# Reading a nanobody interface with ribosomal protein uL23

An arginine on the first helix of archaeal uL23, a protein of the large ribosomal subunit, meets two loops of the starting nanobody, hydrogen bonding to the backbone of one and a side chain of the other. Around it, this target offers a mixture of hydrophobic and polar groups.

Target sequence: MPSIDEQLKARRIILYPITSEKAMTLVERENTITFAVGMNASKMDIRKAVEILYSVKVEDVRTIITHKGYKKAYVRLAEGYSASDLAIRLGMI

Starting nanobody (VHH): QLQLVESGGGLVQAGGSMRLSCAASRNIELDLVGWHRQAPGKQRELVAKILNEATEYADSVKGRFTISRDNTKNTVYLQMNSLKVEDTAVYYCAAEVHLSGPRYWGQGTQVTVSS

Modelled complex:
Amino acid sequence: MPSIDEQLKARRIILYPITSEKAMTLVERENTITFAVGMNASKMDIRKAVEILYSVKVEDVRTIITHKGYKKAYVRLAEGYSASDLAIRLGMI
Amino acid sequence: QLQLVESGGGLVQAGGSMRLSCAASRNIELDLVGWHRQAPGKQRELVAKILNEATEYADSVKGRFTISRDNTKNTVYLQMNSLKVEDTAVYYCAAEVHLSGPRYWGQGTQVTVSS
Repeated sequence: MPSIDEQLKARRIILYPITSEKAMTLVERENTITFAVGMNASKMDIRKAVEILYSVKVEDVRTIITHKGYKKAYVRLAEGYSASDLAIRLGMI
Repeated sequence: QLQLVESGGGLVQAGGSMRLSCAASRNIELDLVGWHRQAPGKQRELVAKILNEATEYADSVKGRFTISRDNTKNTVYLQMNSLKVEDTAVYYCAAEVHLSGPRYWGQGTQVTVSS
């Protein structure tokens, strides 16, 4: 079980969930949650943070830097883990 | 916009047990929730905190107090065993909302341990 300190460090990487119409479509169609993340976070950092914070397994992480100057991560959950369930836990729906 | 309400306090003999409850107005599964206490003339101090399944305790209560929660009831508990007179205080529930949210406090519940 990750310590509270480890979880708080992970919270510095995962800034907030993105709830745009496109992001919500990805939840349903691609088992994927979209997050704003720290600019210096690697895909490995993001995978570990999501797994620590939400007790899930991550299959894939894709990142982009948006024109608004923040980093967006598309986090696809592994088989056996539901992005729809996680979205509910996060208050996205 | 999170409301926290503590209950379960009262008078208890030293060596006894008591369970405090902190009911939240919404789901707090992902929030950092803690119990703090303030004895007369003292500063408020952290007693225990929980985030997901991880817990931490102040040294003064370790082994005697247990923090837990029931996410179906949006409630966090503090089980206090082997109570001492020194545990006498007003106990406050606090929650720090997930993803850089603010901290909210309850109004507190009095615990009085008599010798």

The structures and binding changes described here are a computational model's predictions, not experimental observations. Each mutant is made from, and compared with, the best design so far, called the parent sequence. Numbering is sequential along each chain and follows no antibody scheme. Residues belong to the binder unless marked as the target's.

## CDR3 and CDR1 around the target's arginines

The first mutant has glutamate in place of His98, a CDR3 residue that rests against target Arg11 and Tyr54 and hydrogen bonds to both. Predicted binding under this edit is severely impaired, and no reliable pose emerges. An acid near an arginine looks attractive, but opposite charges alone are apparently not enough.

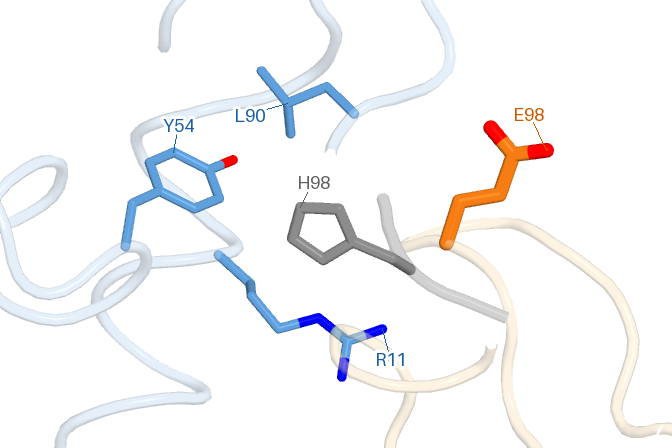
Glutamate (orange) in place of His98 (gray), with target Arg11, Tyr54 and Leu90 in blue. In every panel, a dashed line is a polar contact in that particular model; the description keeps to bonds found in a majority of the models.

The next mutant combines aspartate in place of Glu29, glutamate in place of His98 and phenylalanine in place of Leu99. Glu29 forms a salt bridge with target Arg89, His98 meets target Arg11 and Tyr54, and Leu99 lies on target Leu15, Tyr16 and Pro17. The predicted effect on target engagement is an improvement, and all three edits enter the parent sequence.

Asp29 keeps the salt bridge, while Glu98 touches both earlier partners but hydrogen bonds only to the tyrosine. Phe99 keeps leucine's contacts and adds target Ile14 and Leu90. Fuller coverage of this hydrophobic patch plausibly offsets an edit that is harmful alone, although phenylalanine's contribution is not isolated.

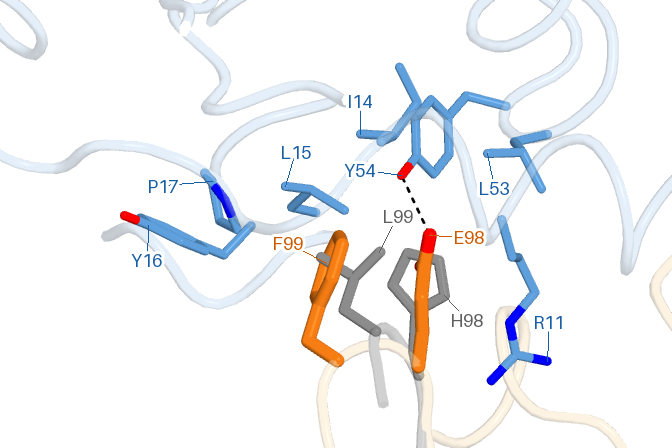
Phenylalanine in place of Leu99 and glutamate in place of His98, with target Arg11, Ile14 to Pro17 and Tyr54.

## CDR2 contacts and the patch beneath CDR3

Here the edits are asparagine in place of Leu32, aspartate in place of Asn52 and leucine in place of Glu56. Leu32 and Glu56 touch target Ile4, while Asn52 hydrogen bonds to target Gln7 and the backbone of target Leu53. Edited this way, the nanobody is expected to bind far less strongly. The model cannot place it with confidence; lost hydrophobic packing and the loss of asparagine's hydrogen bond donor are both possible causes.

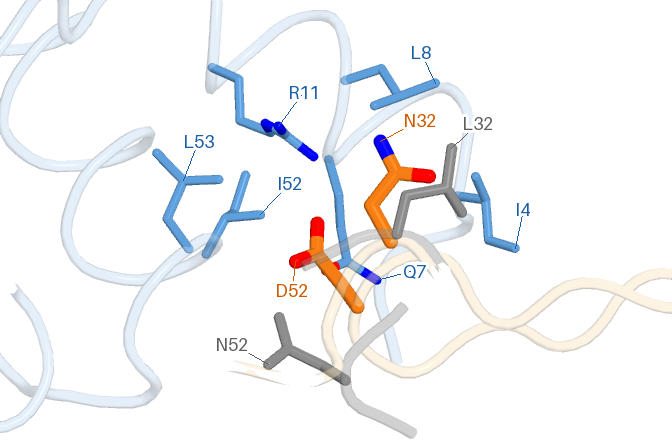
Aspartate in place of Asn52 and asparagine in place of Leu32, overlaid on the parent pose near target Ile4, Gln7 and Leu53.

Another mutant carries arginine in place of the hydrogen-bonding Asn52, tryptophan in place of Glu96, which grazes target Arg11, and isoleucine in place of Phe99 on the hydrophobic patch. What this does to predicted binding is reduce it sharply. No dependable pose results, so the cost of added bulk cannot be separated from that of lost contacts.

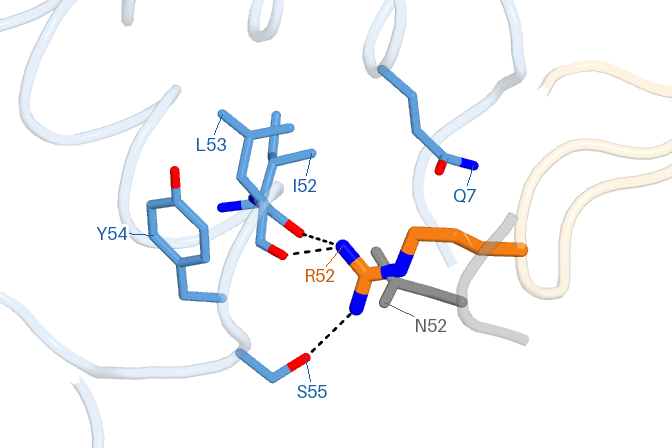
Arginine in place of Asn52, with target Gln7, Ile52 and Leu53.

Proline in place of Phe99 changes only the residue covering target Ile14 to Pro17 and Leu90. Modelled binding under this edit is greatly impaired, and the pose is uncertain. Proline has little reach and constrains the backbone, so it may both uncover the patch and bend CDR3.

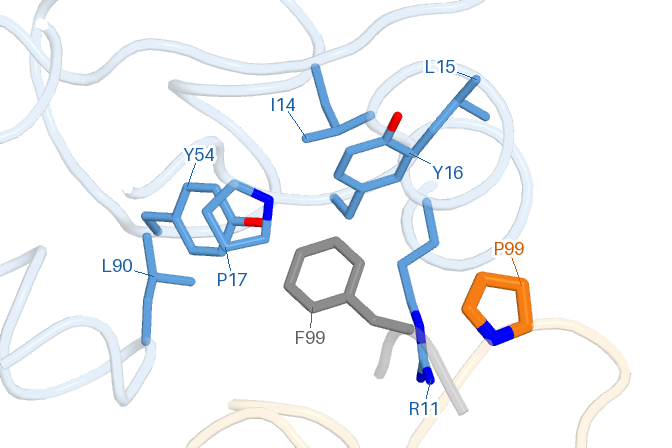
Proline in place of Phe99, overlaid on the parent pose beside target Ile14 to Pro17 and Leu90.

Next come alanine in place of Asp29, serine in place of Glu53 and histidine in place of Glu98. The old residues contact, respectively, target Arg89, target Met1, and target Arg11 and Tyr54. Predicted target engagement is comparable to that of the parent sequence, which is retained. Ala29 loses the salt bridge, Ser53 still touches target Met1, and His98 regains the hydrogen bond to target Arg11. A loss and a gain may be cancelling.

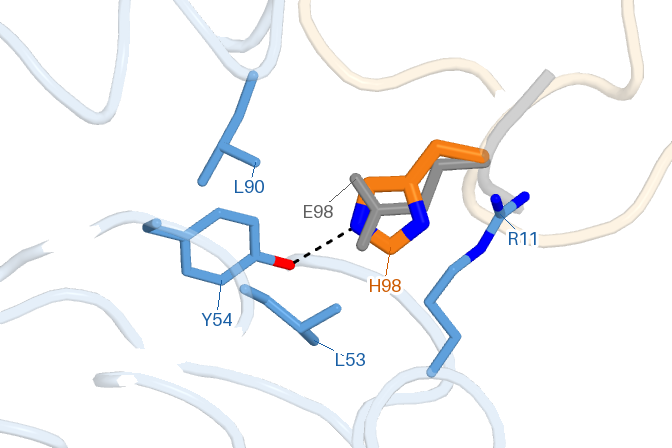
Histidine in place of Glu98, with target Arg11, Leu53, Tyr54 and Leu90.

## Along the target's first helix

Glutamate in place of Leu51 alters a CDR2 residue that nestles against target Ile4, Gln7 and Leu8, with a backbone hydrogen bond to that glutamine. With this edit, the nanobody is predicted to bind much less strongly. No convincing pose is found, probably because burying a charge against nonpolar side chains is costly.

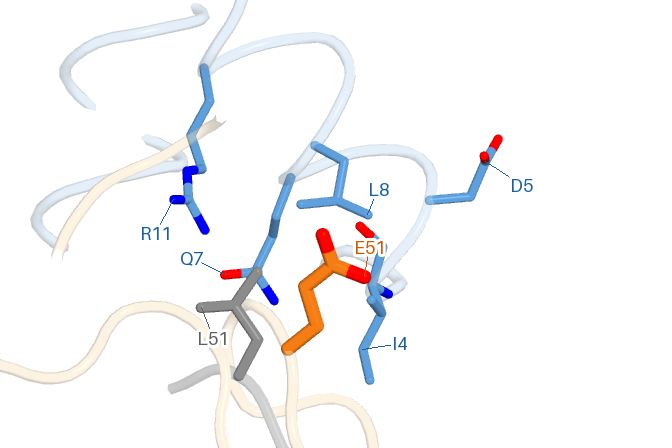
Glutamate in place of Leu51, overlaid on the parent pose with target Ile4, Gln7 and Leu8.

Tyrosine in place of Val97 enlarges a residue that only brushes target Arg11. What this mutant does to computed binding is weaken it drastically, leaving no trustworthy pose. Valine's slight contact does not explain this; perhaps the ring disturbs the shape of CDR3.

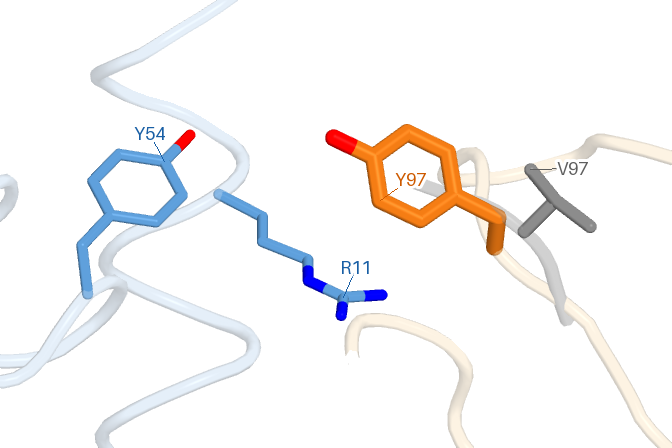
Tyrosine in place of Val97, with target Arg11 and Tyr54.

The following mutant has alanine in place of Leu51 on the target helix, methionine in place of Glu53 beside target Met1, and tryptophan in place of Glu98 against target Arg11 and Tyr54. Predicted binding under these edits is heavily impaired.

Ala51 touches only target Gln7, Met53 stays by target Met1, and Trp98 moves to target Leu15 to Pro17, Phe35 and Leu90. Ala54 gains target Ile4 and Phe99 gains target Arg12, but Leu32 leaves target Ile4 and Asn52 loses its hydrogen bonds. The interface seems to shift, with new packing that fails to repay the lost contacts.

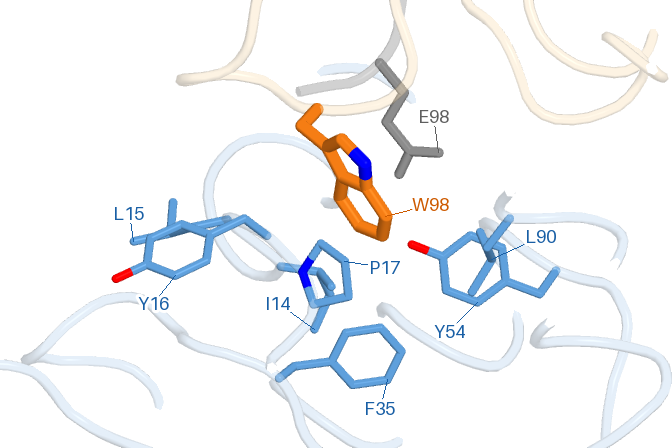
Tryptophan in place of Glu98, with target Leu15, Tyr16, Pro17, Phe35 and Leu90.

Glycine in place of Asn52 removes the side chain linking target Gln7 to the backbone of target Leu53. The computed effect on target engagement is a large reduction, with no settled pose. This single edit suggests that the amide's hydrogen bonds matter, although glycine may also loosen the loop.

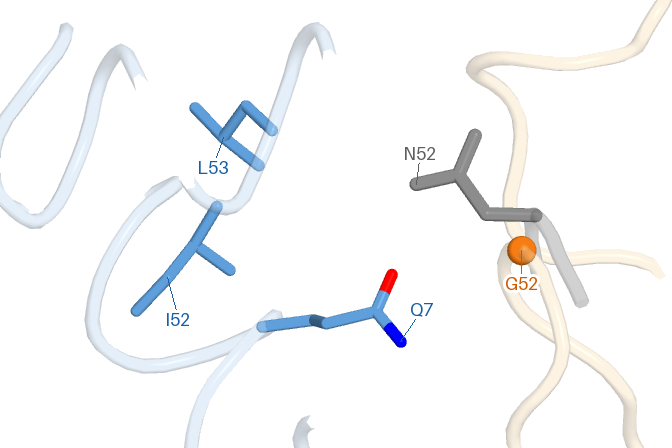
Glycine in place of Asn52, with target Gln7, Ile52 and Leu53.

Glycine in place of Asn52 now appears with tyrosine in place of Glu98 and leucine in place of Phe99, so the contacts at target Arg11, Tyr54 and the hydrophobic patch are also involved. So edited, the nanobody is expected to bind far more weakly. Its placement is again uncertain, and the CDR3 edits apparently cannot make up for the missing asparagine.

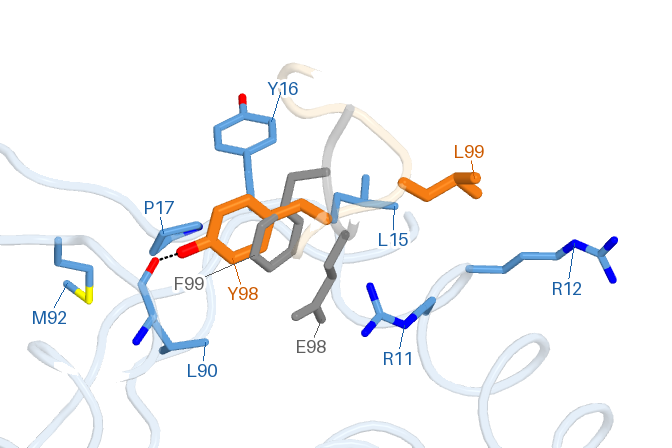
Tyrosine in place of Glu98 and leucine in place of Phe99, with target Arg11, Leu15 to Pro17 and Leu90.

## The edges of CDR1 and CDR3

Asparagine in place of Asp29 neutralizes the salt bridge partner of target Arg89. What this does to predicted binding is reduce it. Asn29 makes no lasting target contact, suggesting that the charge helps, though the earlier Ala29 mutant shows its loss can be tolerated alongside other edits.

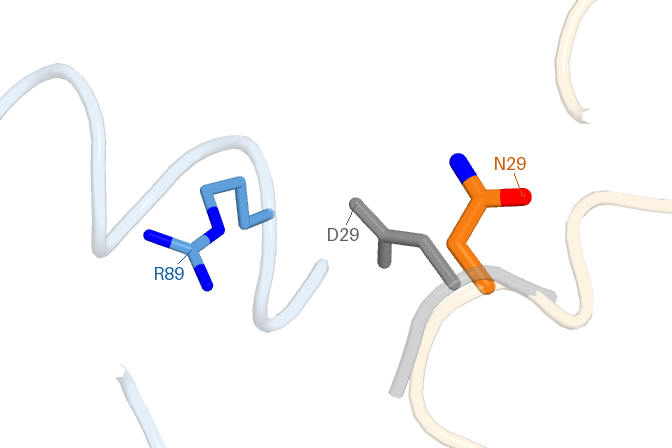
Asparagine in place of Asp29, with target Arg89.

Lysine in place of Pro102 changes a CDR3 residue with no persistent target contact. Predicted binding under this edit is improved, and Lys102 joins the parent sequence. The lysine makes no steady contact either, but Leu51 now lies against target Arg11. Direct contacts do not explain the gain; releasing proline's constraint may let the loops settle differently.

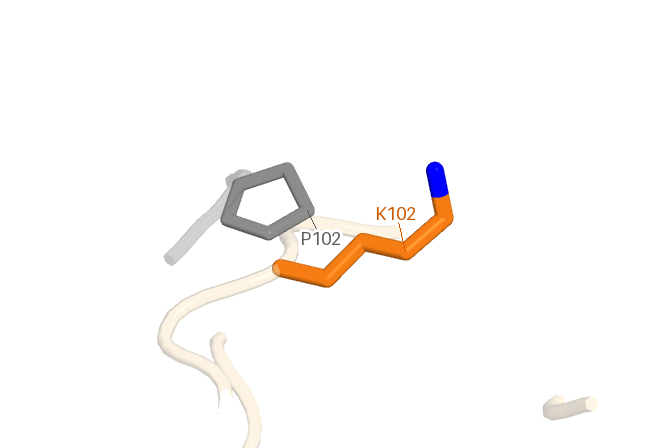
Lysine in place of Pro102, with no target residue near enough to be drawn.

## CDR2 at the target's N terminus

Valine in place of Leu51 shortens the residue now touching target Ile4, Gln7 and Arg11. The modelled effect on target engagement is a reduction. Val51 touches only target Gln7, without the backbone hydrogen bond, and Leu30 loses target Leu90. Hydrophobicity alone seems insufficient here without leucine's reach.

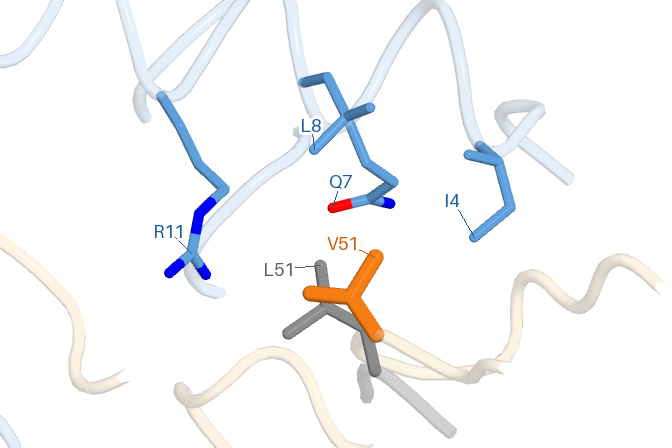
Valine in place of Leu51, with target Ile4, Gln7, Leu8 and Arg11.

Serine in place of Asn52, leucine in place of Ala54 and tyrosine in place of Phe99 arrive together. Asn52 bonds to target Gln7 and Leu53, Ala54 touches target Ser3, and Phe99 covers the hydrophobic patch. With these edits, the nanobody is predicted to bind much less strongly and has no reliable pose. Serine may be too short, leucine too bulky or tyrosine's hydroxyl hard to bury.

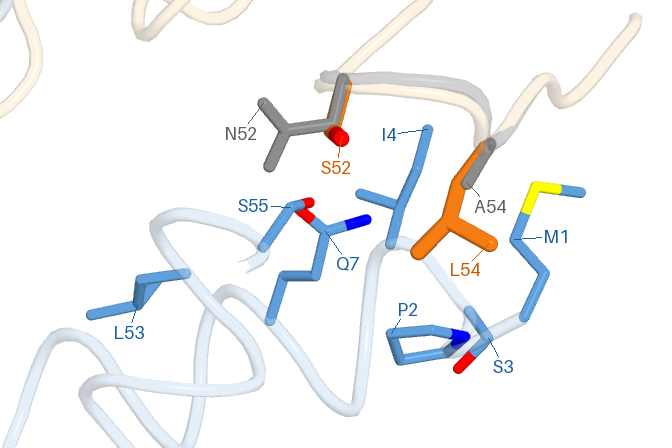
Leucine in place of Ala54 and serine in place of Asn52, overlaid on the parent pose with target Ser3, Gln7 and Leu53.

Another combination puts glutamine in place of Lys49, aspartate in place of Ile50 and tyrosine in place of Ala54. Lys49 rests on target Ile4, which Ile50 only skims, and Ala54 meets target Ser3. What this mutant does to computed binding is cut it severely. Its pose is unresolved; aspartate might destabilize the fold, or tyrosine might crowd the target's N terminus.

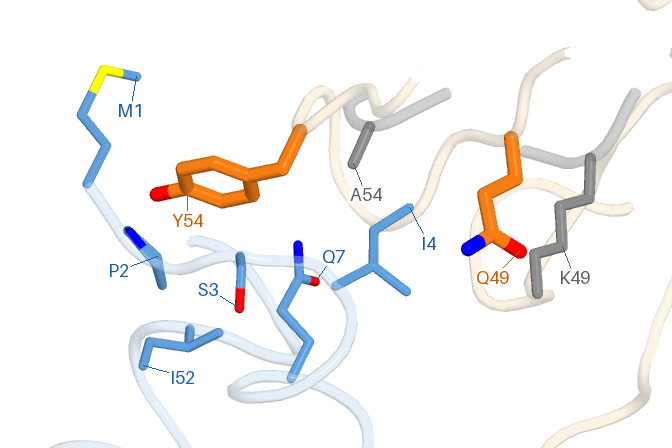
Tyrosine in place of Ala54 and glutamine in place of Lys49, with target Met1 to Ile4 and Gln7.

## CDR3 on the target's strand

This mutant has glutamate in place of Asp29, histidine in place of Glu98 and leucine in place of Phe99. Asp29 by now hardly reaches target Arg89, Glu98 meets target Arg11 and Tyr54, and Phe99 spans the patch. Predicted binding under these edits is impaired.

Glu29 forms the salt bridge and His98 hydrogen bonds to target Arg11 and Tyr54, but Leu99 touches only target Pro17. Leu30 also loses target Leu90, and Leu51 loses target Arg11. The polar gains appear not to cover the lost packing.

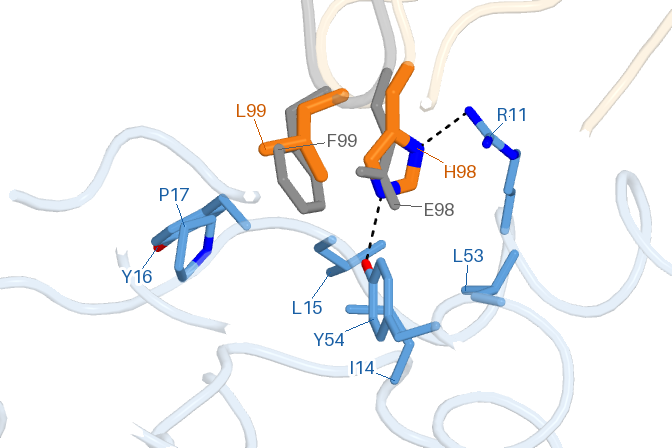
Leucine in place of Phe99 and histidine in place of Glu98, with target Arg11, Ile14 to Pro17 and Tyr54.

## The whole interface

The best design carries Asp29, Glu98, Phe99 and Lys102, and its predicted binding is far better than the starting nanobody's.

Final sequence: QLQLVESGGGLVQAGGSMRLSCAASRNIDLDLVGWHRQAPGKQRELVAKILNEATEYADSVKGRFTISRDNTKNTVYLQMNSLKVEDTAVYYCAAEVEFSGKRYWGQGTQVTVSS

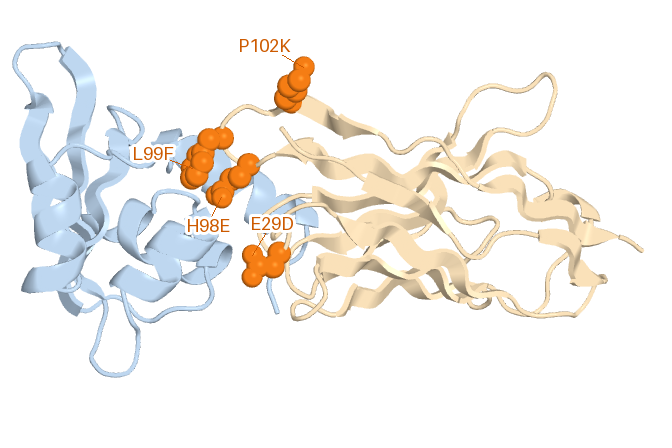
The final complex, with the target pale blue, the binder pale orange and side chains that differ from the start as orange spheres.

The predictions favor a binder that holds both the target's first helix and its neighboring hydrophobic patch. At the helix, they favor leucine's nonpolar reach at position 51 and asparagine's amide at 52, bonded to target Gln7 and the backbone of target Leu53. On the patch they favor phenylalanine at 99, although its benefit appears only alongside other edits. Leu30, never edited, links target Arg11, Tyr54, Arg89 and Leu90.

With Phe99 present, position 98 can use glutamate or histidine to hydrogen bond to target Tyr54. An acid at 29 seems helpful but secondary, and lysine is preferred to proline at 102. The predictions argue against a charged or shorter side chain at 51, glycine at 52, tyrosine at 97, proline at 99, and glutamate at 98 as a lone edit to the starting design.